User: The target is a DUF427 domain-containing protein: MSKSPGHQKWPDHQVREEPLRQPMEVEVEGMVVASSADVIKVVEDKSPVRYYFPRTDVRTDKLKRSQTTTECPFKGTASYYSLNVGERQLDDAIWSYEDPYDEHQALKGRMAFYDEKFPEIHVRPKS

The starting antibody Fv is: VH: QITLKESGPTLVKPTQTLTLTCTFSGFSLSTSDVFVSWIRQPPGKALEWLALIWFDDLTANNPSLKSRLTVTKDTSKNQVVLTMTNMDPVDTATYYCARRKSDSYFDYWGQGTLVTVSS VL: DIQMTQSPSSLSTSVGDRVTITCRASQGVYGALAWYQQKPGKAPKLLIYEATSLQSGVASRFSGSGSGTDFTFTISSLQPEDVATYFCQQIFKVPYTFGQGTKLEIK

Predicted structure:
């Protein structure tokens, strides 16, 4: 497994992947858009905790592909998706690493929800 | 006018690999936010969802068949291809390709192609 | 996998009767459910999506209701052209499983 460009340059930067056994769900304005017992919790230095849902457990029919991308030197290029729930469109509310660096291949195609930016998005344990 | 058409062999021997092609007309796979699935139906039986290819070429297979199935997309030919290995007589079915857009369900289906697996 | 169980497996009734078909999911699919009609030798046709929404071009005698795990498909007044097999499908989570089907016939 080769190190990402970011870890080659900043070897002490922590990006930890924790497979989460706790079932999790994402709810947006009364609609459950994701539900999974196979979530990866990512704890990264200087970043909020992020929950990466398997794409198979996300209502991908509610997503519209965006042209927005960002670069993470540790994980790769993130592609963004807008989320449509009812009459609301939450622009760039979801991202995914479709071709992550080798160190983070477990995140490939998984989806994370931008609940920090959008208070309508609730990522929570499923009771 | 949107159409989907399945093509490939109608008779396959046990252990052989099946390759089916879904050809699309009336829209472009390269510019559409569509998902393409393969679905089969044994004679007189229920529909079984097999596999999906998303708009970004990532795929998911039915877990019961996952190692046997491969789905690929050829946007230059406007085609999606299913490959299914190690065919067995229980795999005899009509095979459909179907699409859905990001805000709908499977709204367009091919006519289906019957594949018989027999020695 | 989410199992979808339809009831009844077959139904024989008269033109003009109200038809009710149920579909039960083994776990919550919330509103991510579709109903299809399939005539012999033909591909399925989408009738109802998101549990309750009528697909464009589909007759208003068809309707769907329910949420969570329990769903109902209704034909308000059966017509001769409605002889078919009907399937539910969940699209909440892969694999997108179908119900076993309900074969509808006219007496």
């Amino acid at each position: 497994m080769s190190k990402s460009p970011g870890h080659q340059k900043w070897p002490d930067h922590q990006v930890r992947e924790e497979p989460l056994r706790q079932p999790m769900e994402v709810e947006v304005e009364g609609m459950v858009v994701a539900s999974s017992a196979d979530v990866i919790k990512v704890v990264e230095d200087k970043s909020p905790v992020r929950y990466y849902f398997p794409r198979t457990d996300v209502r991908t029919d509610k997503l519209k592909r965006s042209q927005t991308t960002t670069e993470c030197p540790f994980k790769g290029t993130a592609s963004y998706y807008s989320l449509n729930v009812g009459e609301r469109q939450l622009d760039d509310a979801i991202w995914s690493y479709e071709d992550p660096y080798d160190e983070h291949q477990a995140l490939k195609g998984r989806m994370a929800f931008y609940d920090e930016k959008f208070p309508e998005i609730h990522v929570r344990p499923k009771s | 006018q949107i159409t989907l058409k399945e093509s490939g062999p109608t008779l396959v021997k046990p252990t052989q690999t099946l390759t089916l092609t879904c050809t699309f007309s009336g829209f472009s796979l390269s510019t559409s936010d569509v998902f393409v699935s393969w679905i089969r139906q044994p004679p007189g039986k229920a529909l079984e969802w097999l596999a999906l290819i998303w708009f970004d070429d990532l795929t998911a297979n039915n877990p019961s068949l996952k190692s046997r199935l491969t789905v690929t997309k050829d946007t230059s030919k406007n085609q999606v291809v299913l490959t299914m290995t190690n065919m067995d007589p229980v795999d005899t079915a009509t095979y459909y390709c179907a699409r859905r857009k990001s805000d709908s369900y499977f709204d367009y289906w091919g006519q289906g192609t019957l594949v018989t697996v027999s020695s | 996998d989410i199992q979808m169980t339809q009831s009844p497996s077959s139904l024989s009734t008269s033109v003009g009767d109200r038809v009710t078909i149920t579909c039960r999911a083994s776990q919550g699919v919330y509103g991510a459910l579709a109903w299809y009609q399939q005539k012999p030798g033909k591909a399925p046709k989408l009738l109802i999506y998101e549990a309750t929404s009528l697909q464009s071009g589909v007759a208003s005698r068809f309707s769907g209701s329910g949420s969570g795990t329990d769903f109902t498909f209704t034909i308000s007044s059966l017509q001769p052209e409605d002889v078919a097999t009907y399937f539910c499908q969940q699209i909440f989570k892969v694999p997108y499983t179908f119900g076993q089907g309900t074969k509808l016939e006219i007496k």

Model: Every structure and binding effect here is computed, not measured.

User: With sequential numbering, H: and L: for the heavy and light chains, and no prefix for the target, how does the first trial, H:Trp54→Asn + H:Ala60→Gln, alter the interaction?

Model: The predicted interaction is greatly diminished. H:Trp54 in CDR-H2 lies against target Arg55 and Thr60 and hydrogen-bonds to the latter, while H:Ala60 only grazes Thr56. The variant has no reliable pose. Asparagine probably cannot replace the broad indole surface, though either mutation could be responsible.

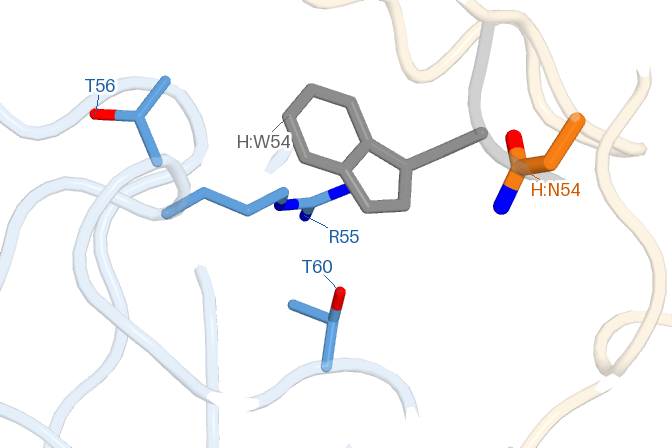
H:Trp54→Asn overlaid on the earlier pose, with the old side chain gray, the new one orange, and target Arg55, Thr56 and Thr60 blue. Each close-up shows one of several predicted models, with close polar atoms joined by dashes; the description keeps to bonds found in a majority of the models.

User: Is H:Trp54→Asn + L:Ile91→Gly expected to enhance or reduce affinity?

Model: It is expected to reduce it sharply. Besides removing the indole, this trial strips away the CDR-L3 side chain resting on target Asp61. Glycine may also loosen the loop, but the new contacts cannot be modelled confidently.

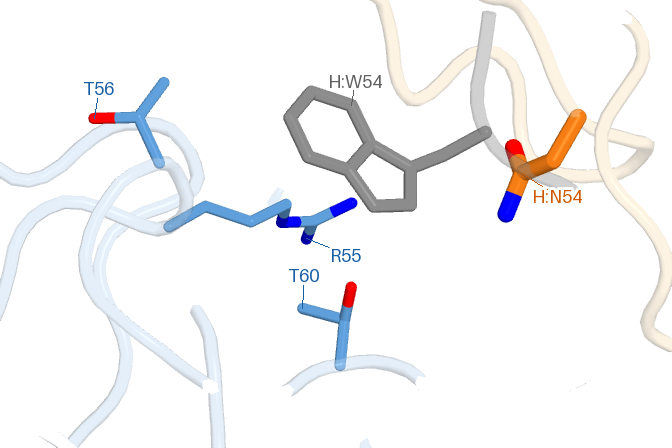
H:Trp54→Asn superimposed on the earlier pose beside target Arg55, Thr56 and Thr60.

User: Would dropping L:Glu50→Leu + L:Lys93→Ser mean missing a better binder?

Model: No, predicted binding declines steeply. L:Glu50 in CDR-L2 forms salt bridges with target Arg59 and Lys62, while L:Lys93 hydrogen-bonds to the Ser35 backbone and touches Asp57. No dependable pose emerges, plausibly because leucine cannot pair with those charges and serine lacks lysine's reach.

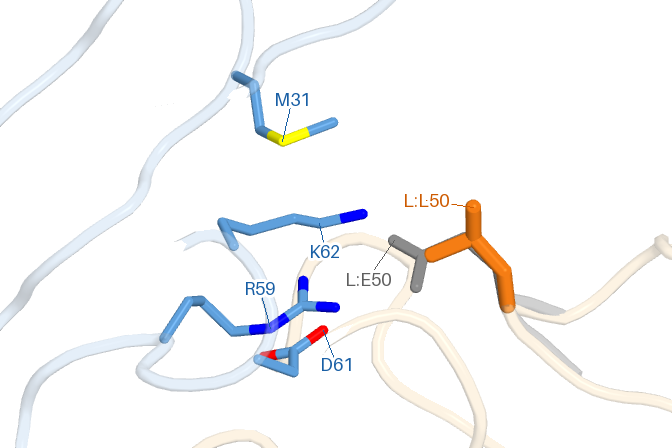
L:Glu50→Leu overlaid on the earlier pose near target Arg59, Asp61 and Lys62.

User: Classify the effect of H:Phe35→Leu + H:Ser102→Tyr on binding.

Model: Increased, by prediction, so this becomes the reference, the best design so far on which trials build. In CDR-H3, H:Ser102 only skims target residues 60 to 63, whereas tyrosine settles against Leu63 and Lys64. H:Leu35 loses most of phenylalanine's contact with Thr60, and H:Trp54 picks up Thr56. The added aromatic surface is a likely contributor, although neither mutation is isolated.

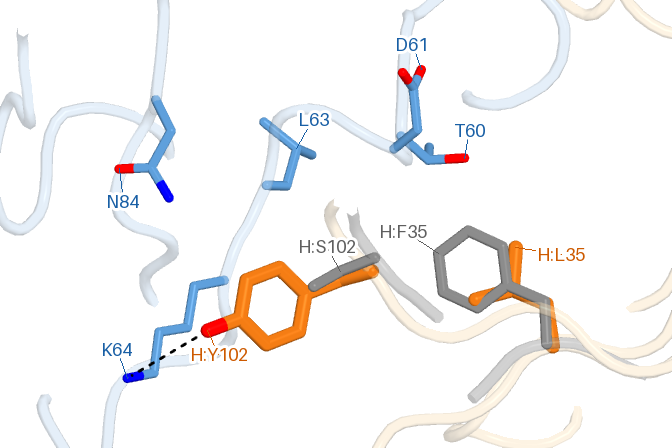
H:Ser102→Tyr and H:Phe35→Leu with target Thr60, Leu63 and Lys64.

User: Tell me if H:Phe55→His + L:Tyr96→Lys compromises binding.

Model: Yes, modelled binding is severely compromised. H:Phe55 in CDR-H2 rests on target Arg65 and Tyr81, and L:Tyr96 brushes Thr60. The variant's placement is uncertain. A smaller, more polar ring may suit that patch poorly, and lysine adds positive charge facing an already arginine-rich site.

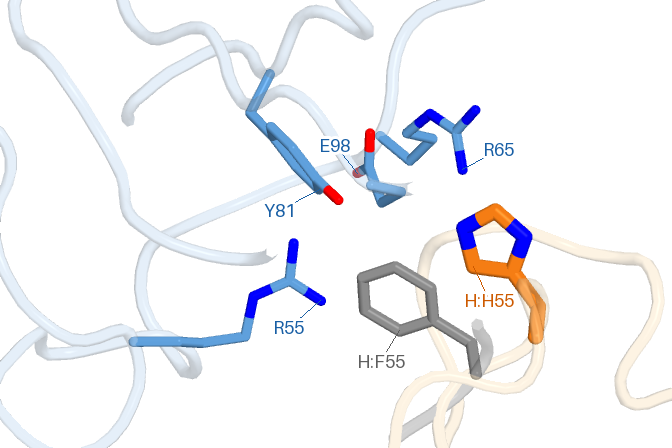
H:Phe55→His among target Arg55, Arg65, Tyr81 and Glu98.

User: True or false: relative to the reference, H:Leu58→Tyr + H:Asp103→Asn would favor binding.

Model: True, as computed, and both mutations carry forward. H:Tyr58 leans on target Arg55, which leucine scarcely reaches. H:Asn103 keeps the backbone hydrogen bond to Asp61 and adds contact with Asn84; removing a negative charge near Asp61 may help. H:Tyr102 gains a hydrogen bond to Gln89. The improvement comes despite H:Asp33 losing its Arg65 salt bridge, H:Trp54 leaving Thr56 and H:Phe55 leaving Tyr81.

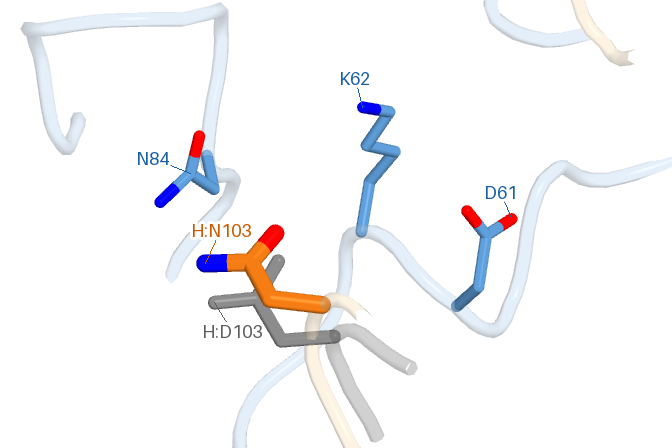
H:Asp103→Asn beside target Asp61, Lys62 and Asn84.

User: How does H:Asp33→Glu + L:Tyr30→Ile alter the interaction?

Model: It is predicted to be much weaker. H:Glu33 in CDR-H1 retains contact with target Lys64 and reaches Arg65, hydrogen-bonding to its backbone. L:Ile30 touches Val32 as tyrosine does. Elsewhere, H:Tyr102 loses its Gln89 bond and L:Phe92 leaves Arg59, but the contacts do not readily explain so large a drop.

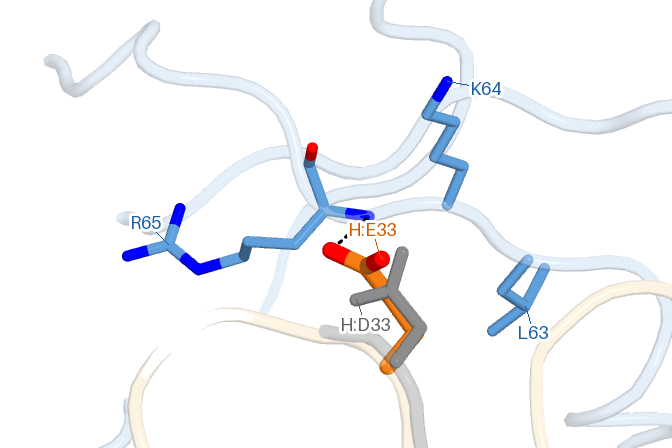
H:Asp33→Glu alongside target Leu63, Lys64 and Arg65.

User: Should H:Trp54→Asn + H:Phe55→Tyr be affinity-enhancing or affinity-reducing?

Model: It is expected to be strongly reducing. In the reference, H:Trp54 spans target Arg55, Thr60, Tyr81 and Met111, and H:Phe55 meets Arg65. The variant cannot be placed reliably, suggesting that a neighboring tyrosine does not make up for the missing indole.

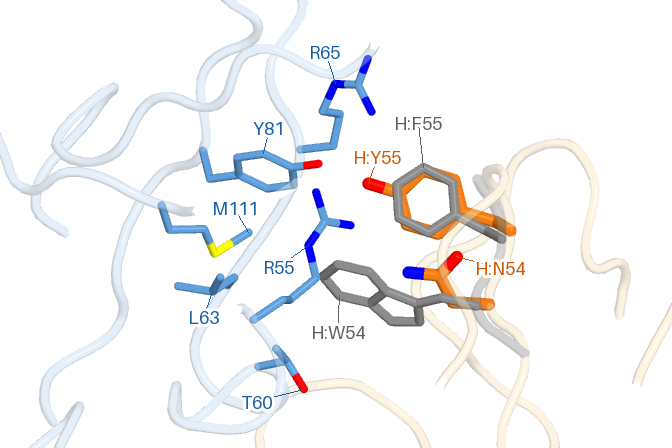
H:Trp54→Asn and H:Phe55→Tyr overlaid on the earlier pose with target Arg55, Thr60, Arg65, Tyr81 and Met111.

User: If I leave out H:Asp56→Tyr + H:Arg100→Thr, do I miss a better binder?

Model: No, computed binding declines. H:Asp56 trades its salt bridge with target Arg55 for tyrosine contacts with Arg65, Ser79, Tyr81 and Glu98. H:Arg100 hydrogen-bonds to Thr60 and lies against Asp61, whereas threonine merely grazes Asp61. The lost polar interactions may outweigh the gains, which include relief of repulsion from Glu98 and a restored salt bridge between H:Asp33 and Arg65.

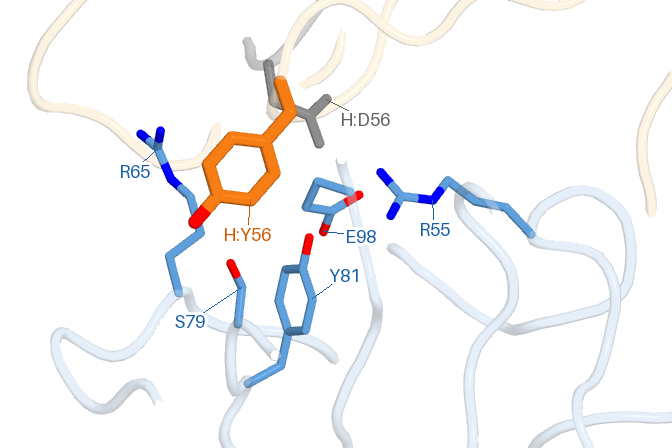
H:Asp56→Tyr amid target Arg55, Arg65, Ser79, Tyr81 and Glu98.

User: With H:Trp54→Asn + H:Phe55→Trp, is binding increased, decreased or unchanged?

Model: Greatly decreased in the prediction. The rings covering target Arg55, Thr60 and Arg65 are replaced, and no trustworthy pose results. Tryptophan one position along apparently cannot stand in for H:Trp54.

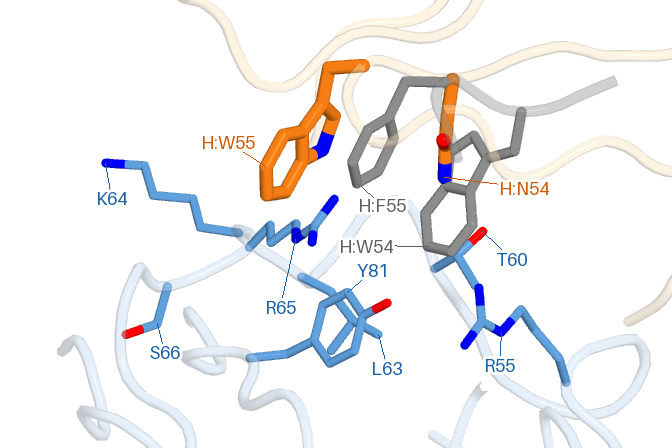
H:Trp54→Asn and H:Phe55→Trp near target Arg55, Thr60, Arg65 and Tyr81.

User: Does H:Ser104→Arg + L:Val94→Asn compromise binding?

Model: Yes, the predicted loss is large. L:Val94 in CDR-L3 nestles against target Thr56 with a hydrogen bond between their backbones; asparagine loses that bond and only skims Thr56 and Asp57. H:Ser104 brushes Asp61, but arginine finds no stable partner. CDR-H2 gains contacts while H:Arg100 and H:Tyr102 lose some, suggesting an unfavorable shift in how the antibody sits.

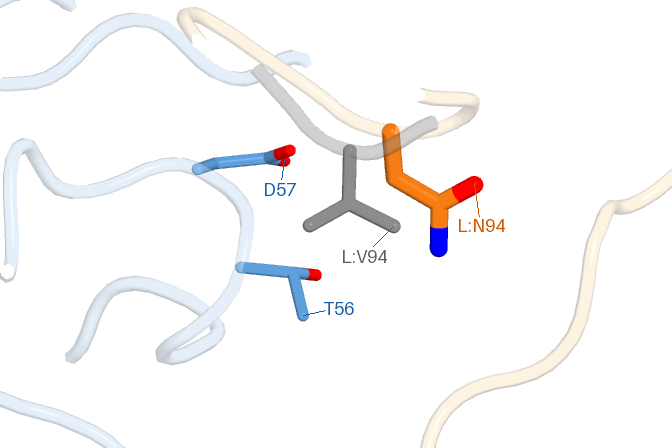
L:Val94→Asn next to target Thr56 and Asp57.

User: True or false: H:Asp33→Lys + H:Tyr102→Gly would favor binding over the reference.

Model: False; it is predicted to disfavor binding heavily. H:Tyr102 covers target Lys62, Leu63, Lys64 and Asn84 and hydrogen-bonds to Asn84 and Gln89, and glycine has no side chain to offer. H:Asp33 touches Lys64, where lysine could be repelled. These are inferences, as the variant's pose is unresolved.

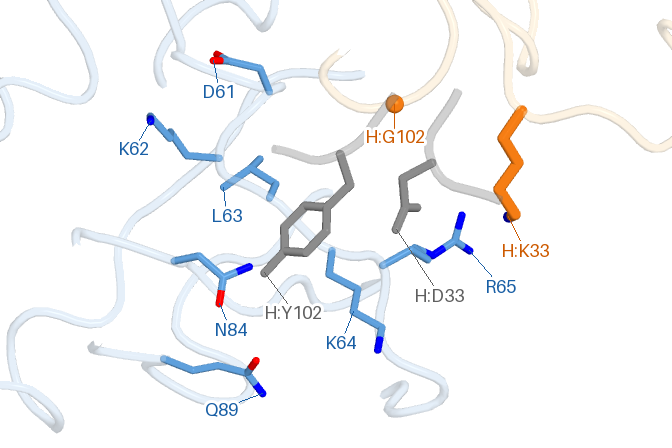
H:Tyr102→Gly and H:Asp33→Lys with target Lys62, Leu63, Lys64, Asn84 and Gln89.

User: What does H:Tyr102→Phe + L:Ile91→Pro do to the interaction?

Model: The modelled interaction is sharply diminished. Phenylalanine preserves the ring contacts but lacks the hydroxyl for bonding to target Asn84 and Gln89. Proline loses isoleucine's hold on Asp61 and may distort CDR-L3. Either loss could matter, and a new hydrogen bond from L:Tyr30 to Glu25 does not appear to compensate.

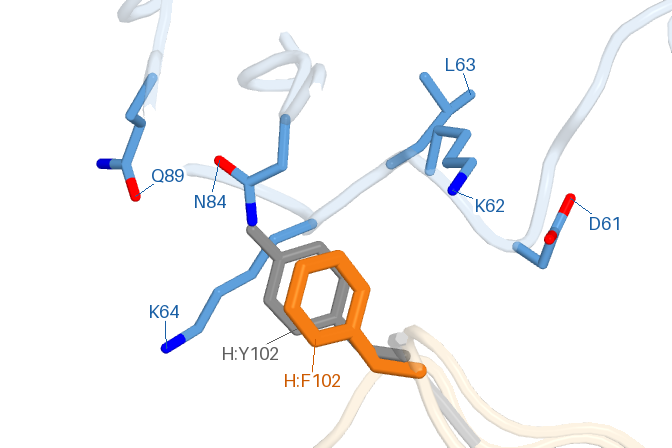
H:Tyr102→Phe beside target Lys62, Leu63, Lys64, Asn84 and Gln89.

User: Is H:Tyr58→Leu + H:Arg100→Ile expected to raise or lower affinity?

Model: It is expected to raise it, making this the reference. The restored H:Leu58 still contacts target Arg55, so a ring there seems dispensable. H:Ile100 gives up arginine's Thr60 hydrogen bond and hardly reaches Asp61, and H:Tyr102 loses its Gln89 bond. However, H:Ser32 now hydrogen-bonds to the Arg65 backbone, and H:Leu35 meets Asp61. The smaller side chains may let CDR-H1 settle closer.

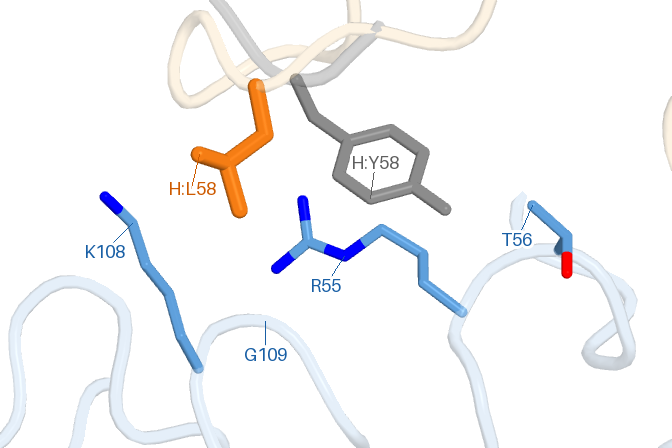
H:Tyr58→Leu near target Arg55, Thr56, Lys108 and Gly109.

User: Would skipping H:Phe55→Ile + H:Ile100→His cost me a better binder?

Model: No, predicted binding falls far below the reference. H:Phe55 fits against target Leu63, Arg65 and Tyr81, while isoleucine only grazes Arg65. H:Ser32 also loses its hold on Arg65. Histidine contacts Asp61 more fully than H:Ile100, but that apparently cannot offset these losses.

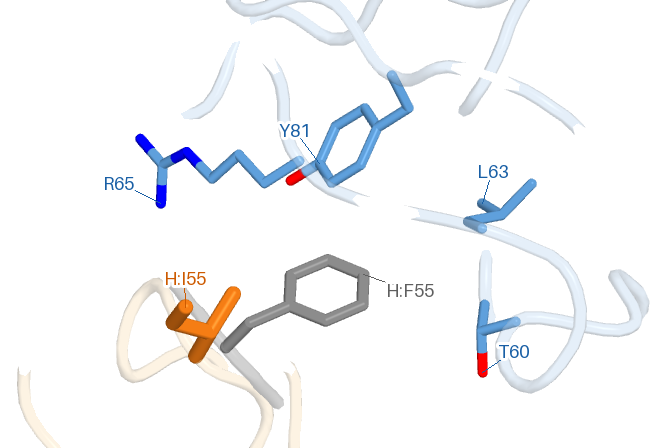
H:Phe55→Ile with target Thr60, Leu63, Arg65 and Tyr81.

User: Which design is best overall?

Model: The one carrying H:Phe35→Leu + H:Arg100→Ile + H:Ser102→Tyr + H:Asp103→Asn, predicted to bind far better than the start: VH: QITLKESGPTLVKPTQTLTLTCTFSGFSLSTSDVLVSWIRQPPGKALEWLALIWFDDLTANNPSLKSRLTVTKDTSKNQVVLTMTNMDPVDTATYYCARIKYNSYFDYWGQGTLVTVSS VL: DIQMTQSPSSLSTSVGDRVTITCRASQGVYGALAWYQQKPGKAPKLLIYEATSLQSGVASRFSGSGSGTDFTFTISSLQPEDVATYFCQQIFKVPYTFGQGTKLEIK

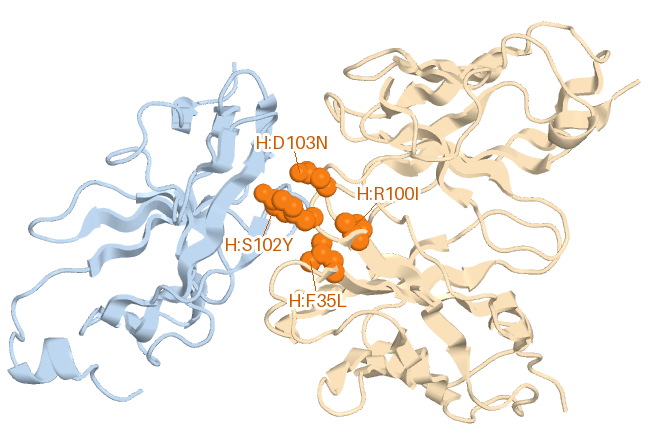
The final complex, with the target pale blue, the binder pale orange and side chains differing from the start as orange spheres.

User: What does this target want from a binder?

Model: The predictions favor heavy-chain aromatics: H:Trp54 against target Arg55 and Thr60, H:Phe55 against Leu63, Arg65 and Tyr81, and H:Tyr102 over Lys62 and Leu63, hydrogen-bonding to Asn84. They favor acids opposite basic residues, pairing H:Asp56 with Arg55 and L:Glu50 with Arg59 and Lys62.

Around target Asp61, the preferred design uses uncharged side chains: H:Leu35, H:Ile100, H:Asn103 and L:Ile91. Hydrogen bonds to the target backbone come from H:Ser32, H:Asn103, L:Lys93 and L:Val94, while L:Tyr30 and L:Phe92 cover Val32.

Because the mutations come in pairs, individual preferences remain inferences. Still, the predictions argue against shrinking the key aromatics, removing the salt-bridging acids, putting glycine or proline at L:91, or making L:Val94 an asparagine, even when new contacts appear elsewhere.